Side-chain edits in a minibinder against a phage head morphogenesis domain

The target was a phage head morphogenesis domain-containing protein, or possibly one domain of it. Its site combined helices, strands and loops, with hydrophobic side chains lying among lysines and arginines. The binder was an 84-residue miniprotein that met this surface with two helices. All structures and binding effects described here were computed, and none was measured experimentally.

Target sequence: MAKKEIDSASIHANRMAKLNSASSSYGCRTLFMHLSALRPDTRTSHAARHGKLFTADQVREWYARDGNSEGCRCSLVEVLVDEQGVPLAPMLVERARQTFEKMKAKGLGDWTREL

Starting binder sequence: MDDDRDEWFEEMKEFMKDAVDEFLEFSGSGSGSSASPSTLRALALELMNAFEDYFWAMAPDDDDREEMEEMMDKFWDKLDKILE

Backbone model:
Amino acid sequence: MAKKEIDSASIHANRMAKLNSASSSYGCRTLFMHLSALRPDTRTSHAARHGKLFTADQVREWYARDGNSEGCRCSLVEVLVDEQGVPLAPMLVERARQTFEKMKAKGLGDWTREL
Amino acid sequence: MDDDRDEWFEEMKEFMKDAVDEFLEFSGSGSGSSASPSTLRALALELMNAFEDYFWAMAPDDDDREEMEEMMDKFWDKLDKILE
């Protein structure tokens, strides 16, 4: 059986390391797009973030509260943005939102009804 | 026919494949050519790393992993042809 609960601390450490290294690597402003697993058992507050953009500080603050890092399998996609905060590749964000609506329409899980 | 796991996996794979294809179109278009090739390669690297992490978190079986690897190989081959 999967040992995701034991591995969640490792996933979180990798997530935090990603936040620390990202902007210096590209010489561009970046934001982080949250990618939720969108499974039937996904917490509603985690599904709600799918396809939304956050600063590194916003991500750190959110994962520090409410037990959000515990058992979380969500991923972060670093998104390069212009001076106004507009993604250089806006289709990634748009596609993520379309997938959210598709999975919500399937009605599998509490998050699909609460959102 | 409505296996929740299979349907869920298929939707997530479709998301990743579509995002990759749209990124390739962006990279080869006039919009994509306004961003430097090095910037587009950096974006591509981050996208593929994040998708690999995301896909691994979904607990893929051996067949799903092979499919992901094949998609990544095709992506990089196509991107190299588009960019310097």

Each trial edited the working design, the best sequence up to that point, and was compared with it.

The first trial, W8M, replaced a tryptophan in the binder's first helix that lay against target A37, R39 and M103 and hydrogen bonded to the backbone of A37 and L38. Predicted binding was weaker. The variant could not be placed reliably, so the cause was uncertain, although methionine could not supply the ring's hydrogen bond.

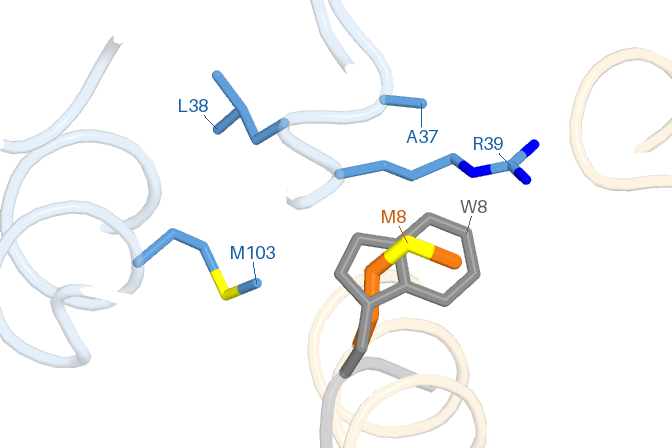
W8M beside target A37, L38, R39 and M103, with the old side chain gray, the new one orange and target residues blue. The close-ups each come from a single predicted structure, whose polar contacts are dashed; the text follows the consensus of the predictions, so the two can differ.

Trial 2 made Y54D in the second helix, where the tyrosine touched target L35, S36 and S75 and hydrogen bonded to the S36 backbone. Predicted affinity was lower, and the binding geometry became uncertain. A short, charged aspartate probably could not reproduce the ring's reach or packing.

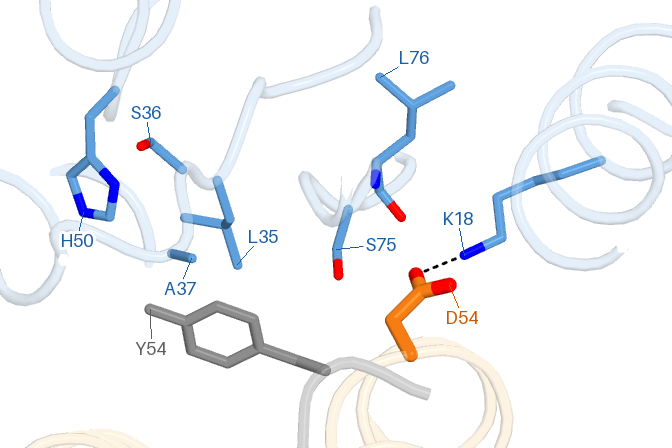
Y54D with target L35, S36 and S75.

In trial 3, F15H altered a phenylalanine nestled among target L35, R95, A96 and T99. The modelled interaction got much weaker, with no dependable placement. Histidine is aromatic but smaller and more polar, and likely suited this largely nonpolar niche poorly.

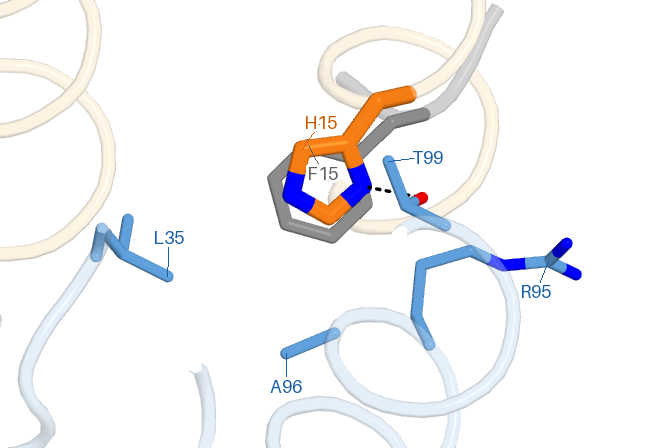
F15H among target L35, R95, A96 and T99.

Trial 4 combined E11K+A57F. Binder E11 rested on target M103 and formed salt bridges with K102 and K106, while A57 touched target R73. The pair was expected to hurt greatly. No reliable complex emerged; repulsion between lysines was a plausible cause, but crowding by the new phenylalanine could also have contributed.

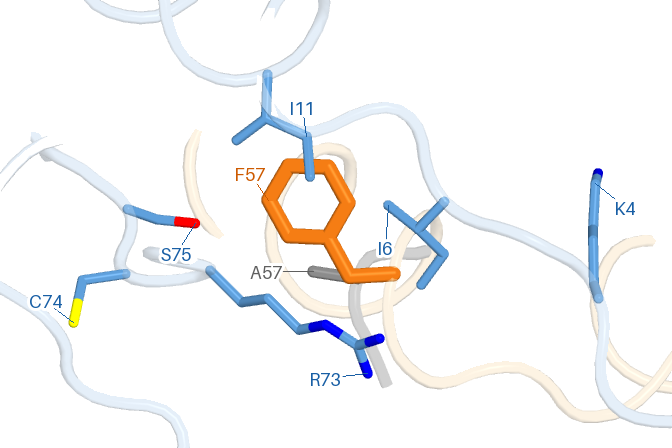
A57F near target I6, R73 and S75.

E11R+E22V, in trial 5, changed the same glutamate and another that lay against target M91. Predicted binding was far weaker, and the binder's position was unresolved. Arginine again brought positive charge toward the target's lysines, though its effect could not be separated from the valine's.

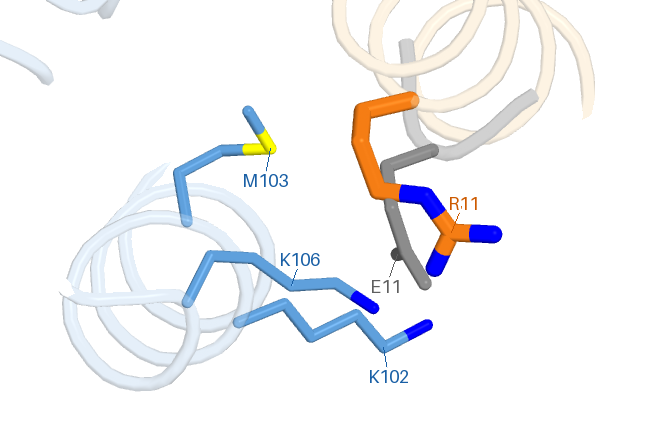
E11R with target K102, M103 and K106.

Trial 6 changed the glutamate beside target M91 on its own, as E22I. Predicted affinity was much higher, and this became the working design. Isoleucine packed against target M91, L92 and R95, probably matching their nonpolar surfaces better than a carboxylate had. The binder also shifted: its E7 and E11 drew away from target K106, E11 gained a salt bridge to R95 and a hydrogen bond to T99, and its M12 reached T99.

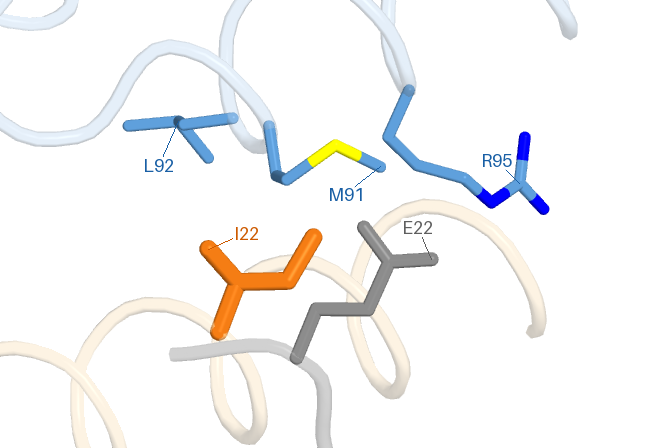
E22I with target M91, L92 and R95.

In trial 7, F15L+Y54E replaced the binder rings that contacted target L35, R95 and A96 on one side and L35, S36 and S75 on the other. The modelled interaction got far weaker, leaving no trustworthy arrangement. Removing both rings may have stripped the packing around L35.

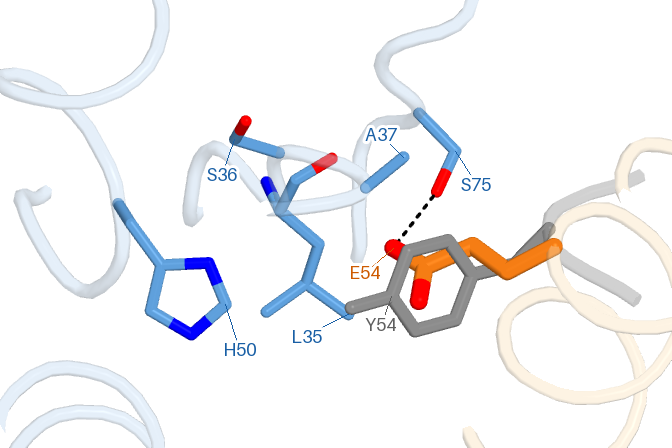
Y54E with target L35, S36 and S75.

Trial 8, L47F, enlarged a leucine that touched target V77. Predicted binding was weaker. Phenylalanine kept V77 and added target L92, but binder M12 lost target L38. The extra bulk may have disturbed the fit elsewhere.

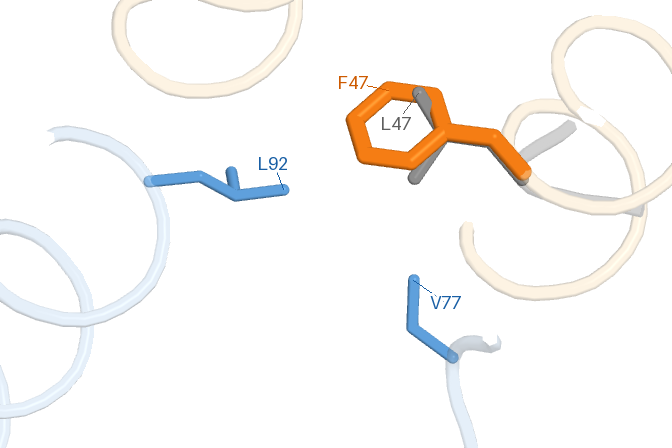
L47F with target V77 and L92.

For trial 9, L43Y+D53A changed a leucine lying on target Y26, E78 and L80 and an aspartate paired with target K18. Together they were expected to hurt. Tyrosine kept those neighbours and hydrogen bonded to the E78 backbone, but alanine made no lasting contact. Binder T39 and A42 also lost target Y26, and binder A50 lost its backbone hydrogen bond to target S75. These losses, with that of the salt bridge, probably outweighed the gain.

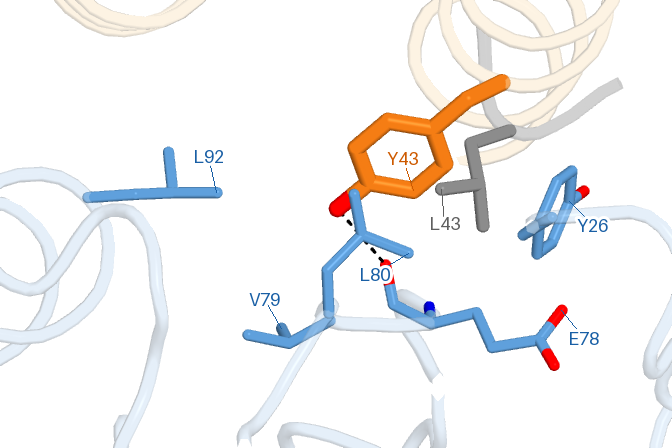
L43Y with target Y26, E78 and L80.

Trial 10 joined A35G, at a loop residue that only grazed target C28 and L80, with Y54E, at the tyrosine bonded to target S36. Predicted affinity was far lower, and no orientation was well supported. Earlier results pointed to the tyrosine's loss, although a more flexible loop might have added to it.

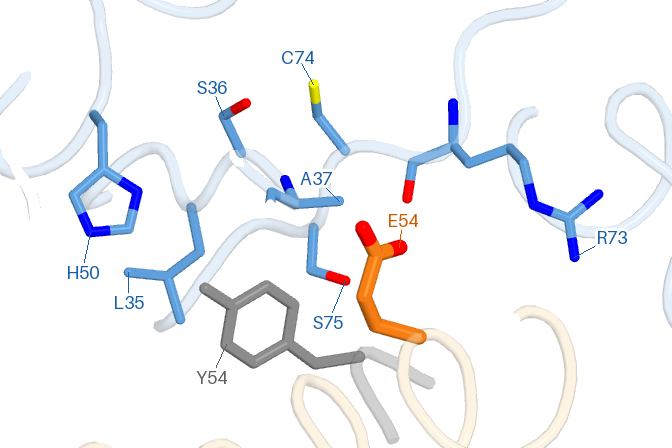
Y54E near target L35, S36, H50 and S75.

F51M+Y54T, in trial 11, replaced two aromatic residues that both leaned on target L35. Predicted binding was much weaker. Methionine scarcely reached L35, while threonine touched target A37 and hydrogen bonded to S75 instead of S36. Binder M12 lost target L38 and T99, D53 lost its salt bridge to target K18, and E46 approached the like-charged target E78. Poorer coverage of L35 may have unsettled both helices.

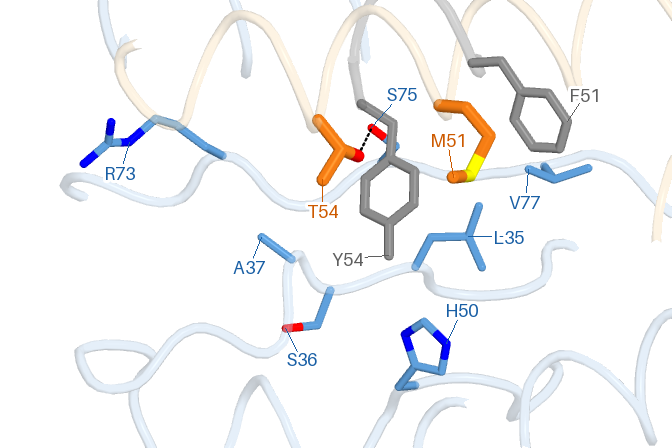
F51M+Y54T with target L35, S36, A37 and S75.

Trial 12 made I22T+F26D. The isoleucine contacted target M91, L92 and R95, and the phenylalanine target L80, L88 and A89. The modelled interaction got much weaker. No convincing placement remained, plausibly because polar groups now faced a hydrophobic patch.

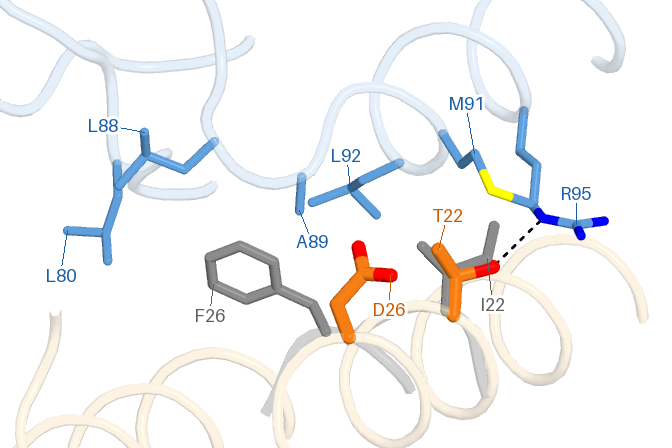
I22T+F26D with target L80, L88, A89, M91 and L92.

In trial 13, F15V+G32W altered the ring against target L35, R95 and A96 and a loop glycine with no persistent target contact. The combination was expected to hurt badly, and the complex was poorly defined. Valine probably underfilled the niche, though tryptophan might also have distorted the loop.

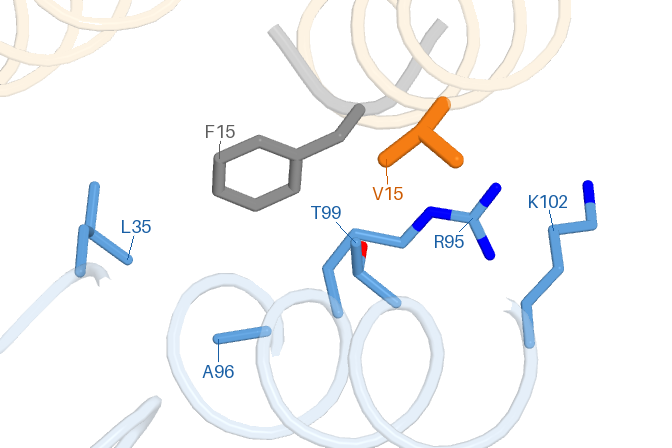
F15V among target L35, R95, A96 and T99.

Trial 14, E7D+W56M, involved a glutamate that brushed target K106 and a tryptophan resting on target I6. Predicted affinity was essentially unchanged, and the edits were not kept. Aspartate still brushed K106, whereas methionine lost I6, suggesting that this contact mattered little.

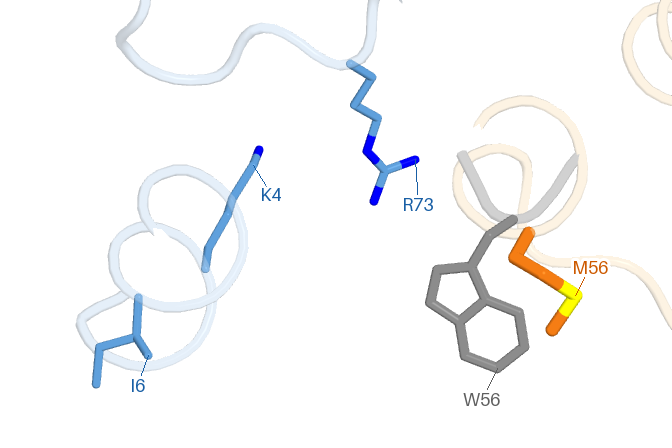
W56M near target K4, I6 and R73.

Trial 15 made A50G, at an alanine that touched target V77 and hydrogen bonded through its backbone to S75. Predicted binding stayed about the same, so the working design was retained. Glycine lost the V77 contact but preserved the hydrogen bond, which needs no side chain.

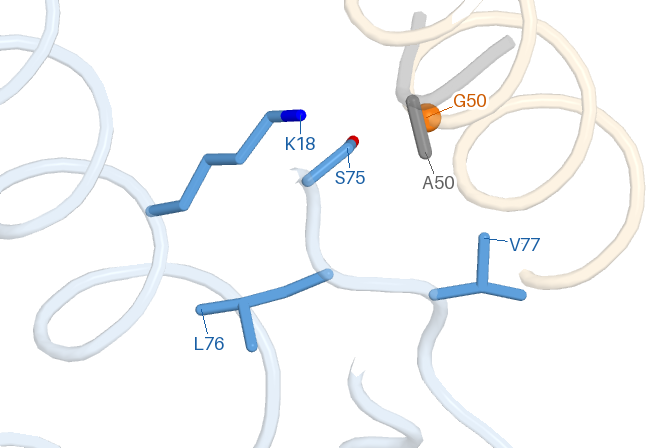
A50G with target S75, L76 and V77.

Trial 16 paired that edit with a change to an alanine lightly touching target L92, giving A19S+A50G. Predicted affinity was higher, and both edits were carried forward. Serine only skimmed target L92 and R95, and glycine sat loosely by K18, S75, L76 and V77 without its hydrogen bond. Binder E11, F15 and F23 gained packing on target K106, T99 and L92 respectively, while E11 lost its polar links to R95 and T99 and I22 left L92. Since A50G alone had been neutral, A19S seemed to contribute, alone or jointly, perhaps by reseating the first helix.

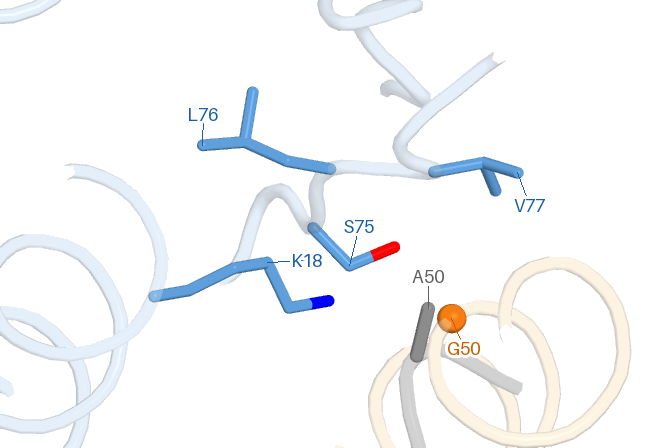
A50G beside target K18, S75, L76 and V77.

In trial 17, W8V+L43Q replaced the tryptophan, now lying on target R39 and P40, and the leucine on target L80. The modelled interaction got stronger, and the working design took both edits. Valine packed on target R39 and M103. Glutamine hydrogen bonded to the backbone of target E78 and L80 and touched L92, while binder F51 gained target V77. An amide suits exposed strand backbone, which may explain the gain, but neither edit was isolated. The tryptophan had already lost its original hydrogen bonds, perhaps making it easier to replace.

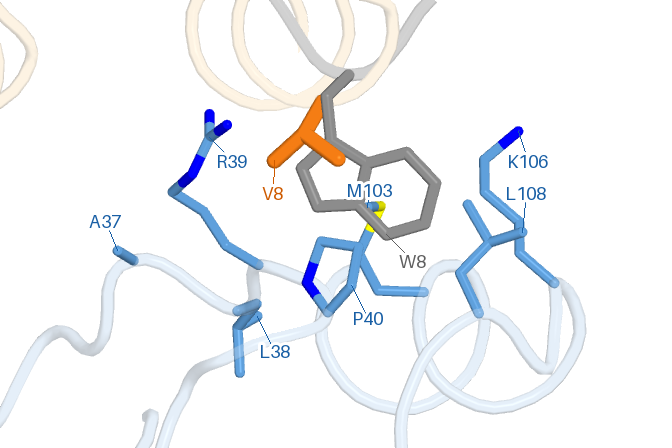
W8V with target R39, P40 and M103.

Trial 18, E7A+G50K, changed a glutamate now salt bridged to target K106 and the glycine close to target K18, S75, L76 and V77. Predicted binding was far weaker, with no credible placement. Lysine may have crowded the strand or repelled K18, and alanine could not keep the salt bridge.

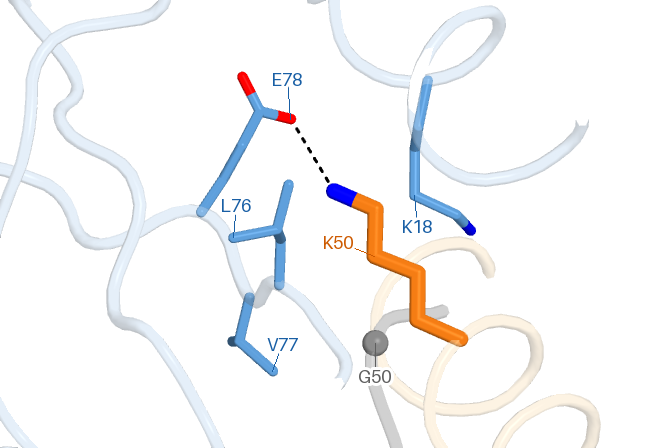
G50K with target K18, L76, V77 and E78.

Trial 19 made Y54R, at the tyrosine still contacting target L35, S36 and S75. The edit was expected to hurt. Arginine retained L35 and the S36 backbone hydrogen bond but lost packing on S36 and S75. Binder V8 lost target M103, and E11 exchanged target K106 for T99, while D4 reached target P40. The hydrogen bond apparently could not stand in for the ring's fit.

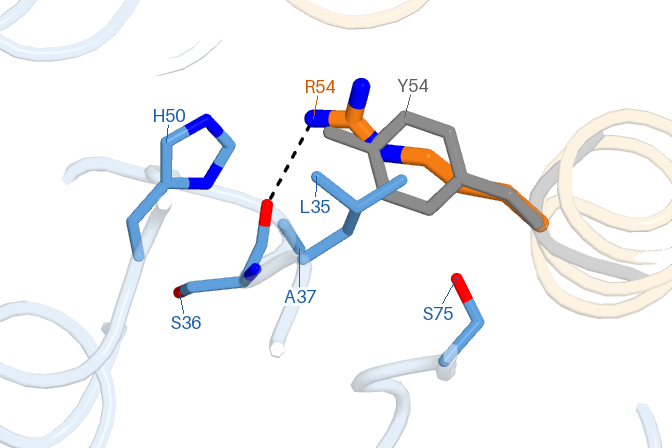
Y54R with target L35, S36 and S75.

The best design overall came from trial 17 and carried W8V+A19S+E22I+L43Q+A50G. Its predicted binding was much stronger than that of the starting design, and its interface was modelled with confidence.

Final binder sequence: MDDDRDEVFEEMKEFMKDSVDIFLEFSGSGSGSSASPSTLRAQALELMNGFEDYFWAMAPDDDDREEMEEMMDKFWDKLDKILE

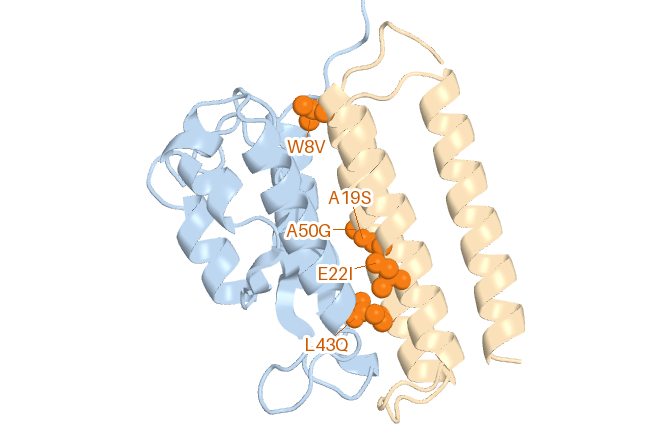
The whole final complex, with the target pale blue, the binder pale orange and side chains that differ from the start as orange spheres.

The predictions favored a hydrophobic centre, with binder F15 and Y54 kept as aromatic rings around target L35 and F51 alongside them. Every variant that replaced F15 or Y54 had weaker predicted binding. Isoleucine at binder position 22, against target M91 and R95, was the clearest single improvement, and F23, F26 and L47 extended the nonpolar surface over target L88, A89 and L92.

Around this centre, the models favored acidic binder residues facing the target's positive charges: E7, E11 and E14 near K102 and K106, D18 near R95, and D53 near K18. Glutamine at binder position 43 suited the strand backbone, alongside valine at 8, serine at 19 and a small residue at 50, although these were adopted in pairs. The predictions argued against added bulk at 47 and, less directly because the edits were combined, against positive charge at 11, a long basic side chain at 50 and polar replacements at 22 and 26.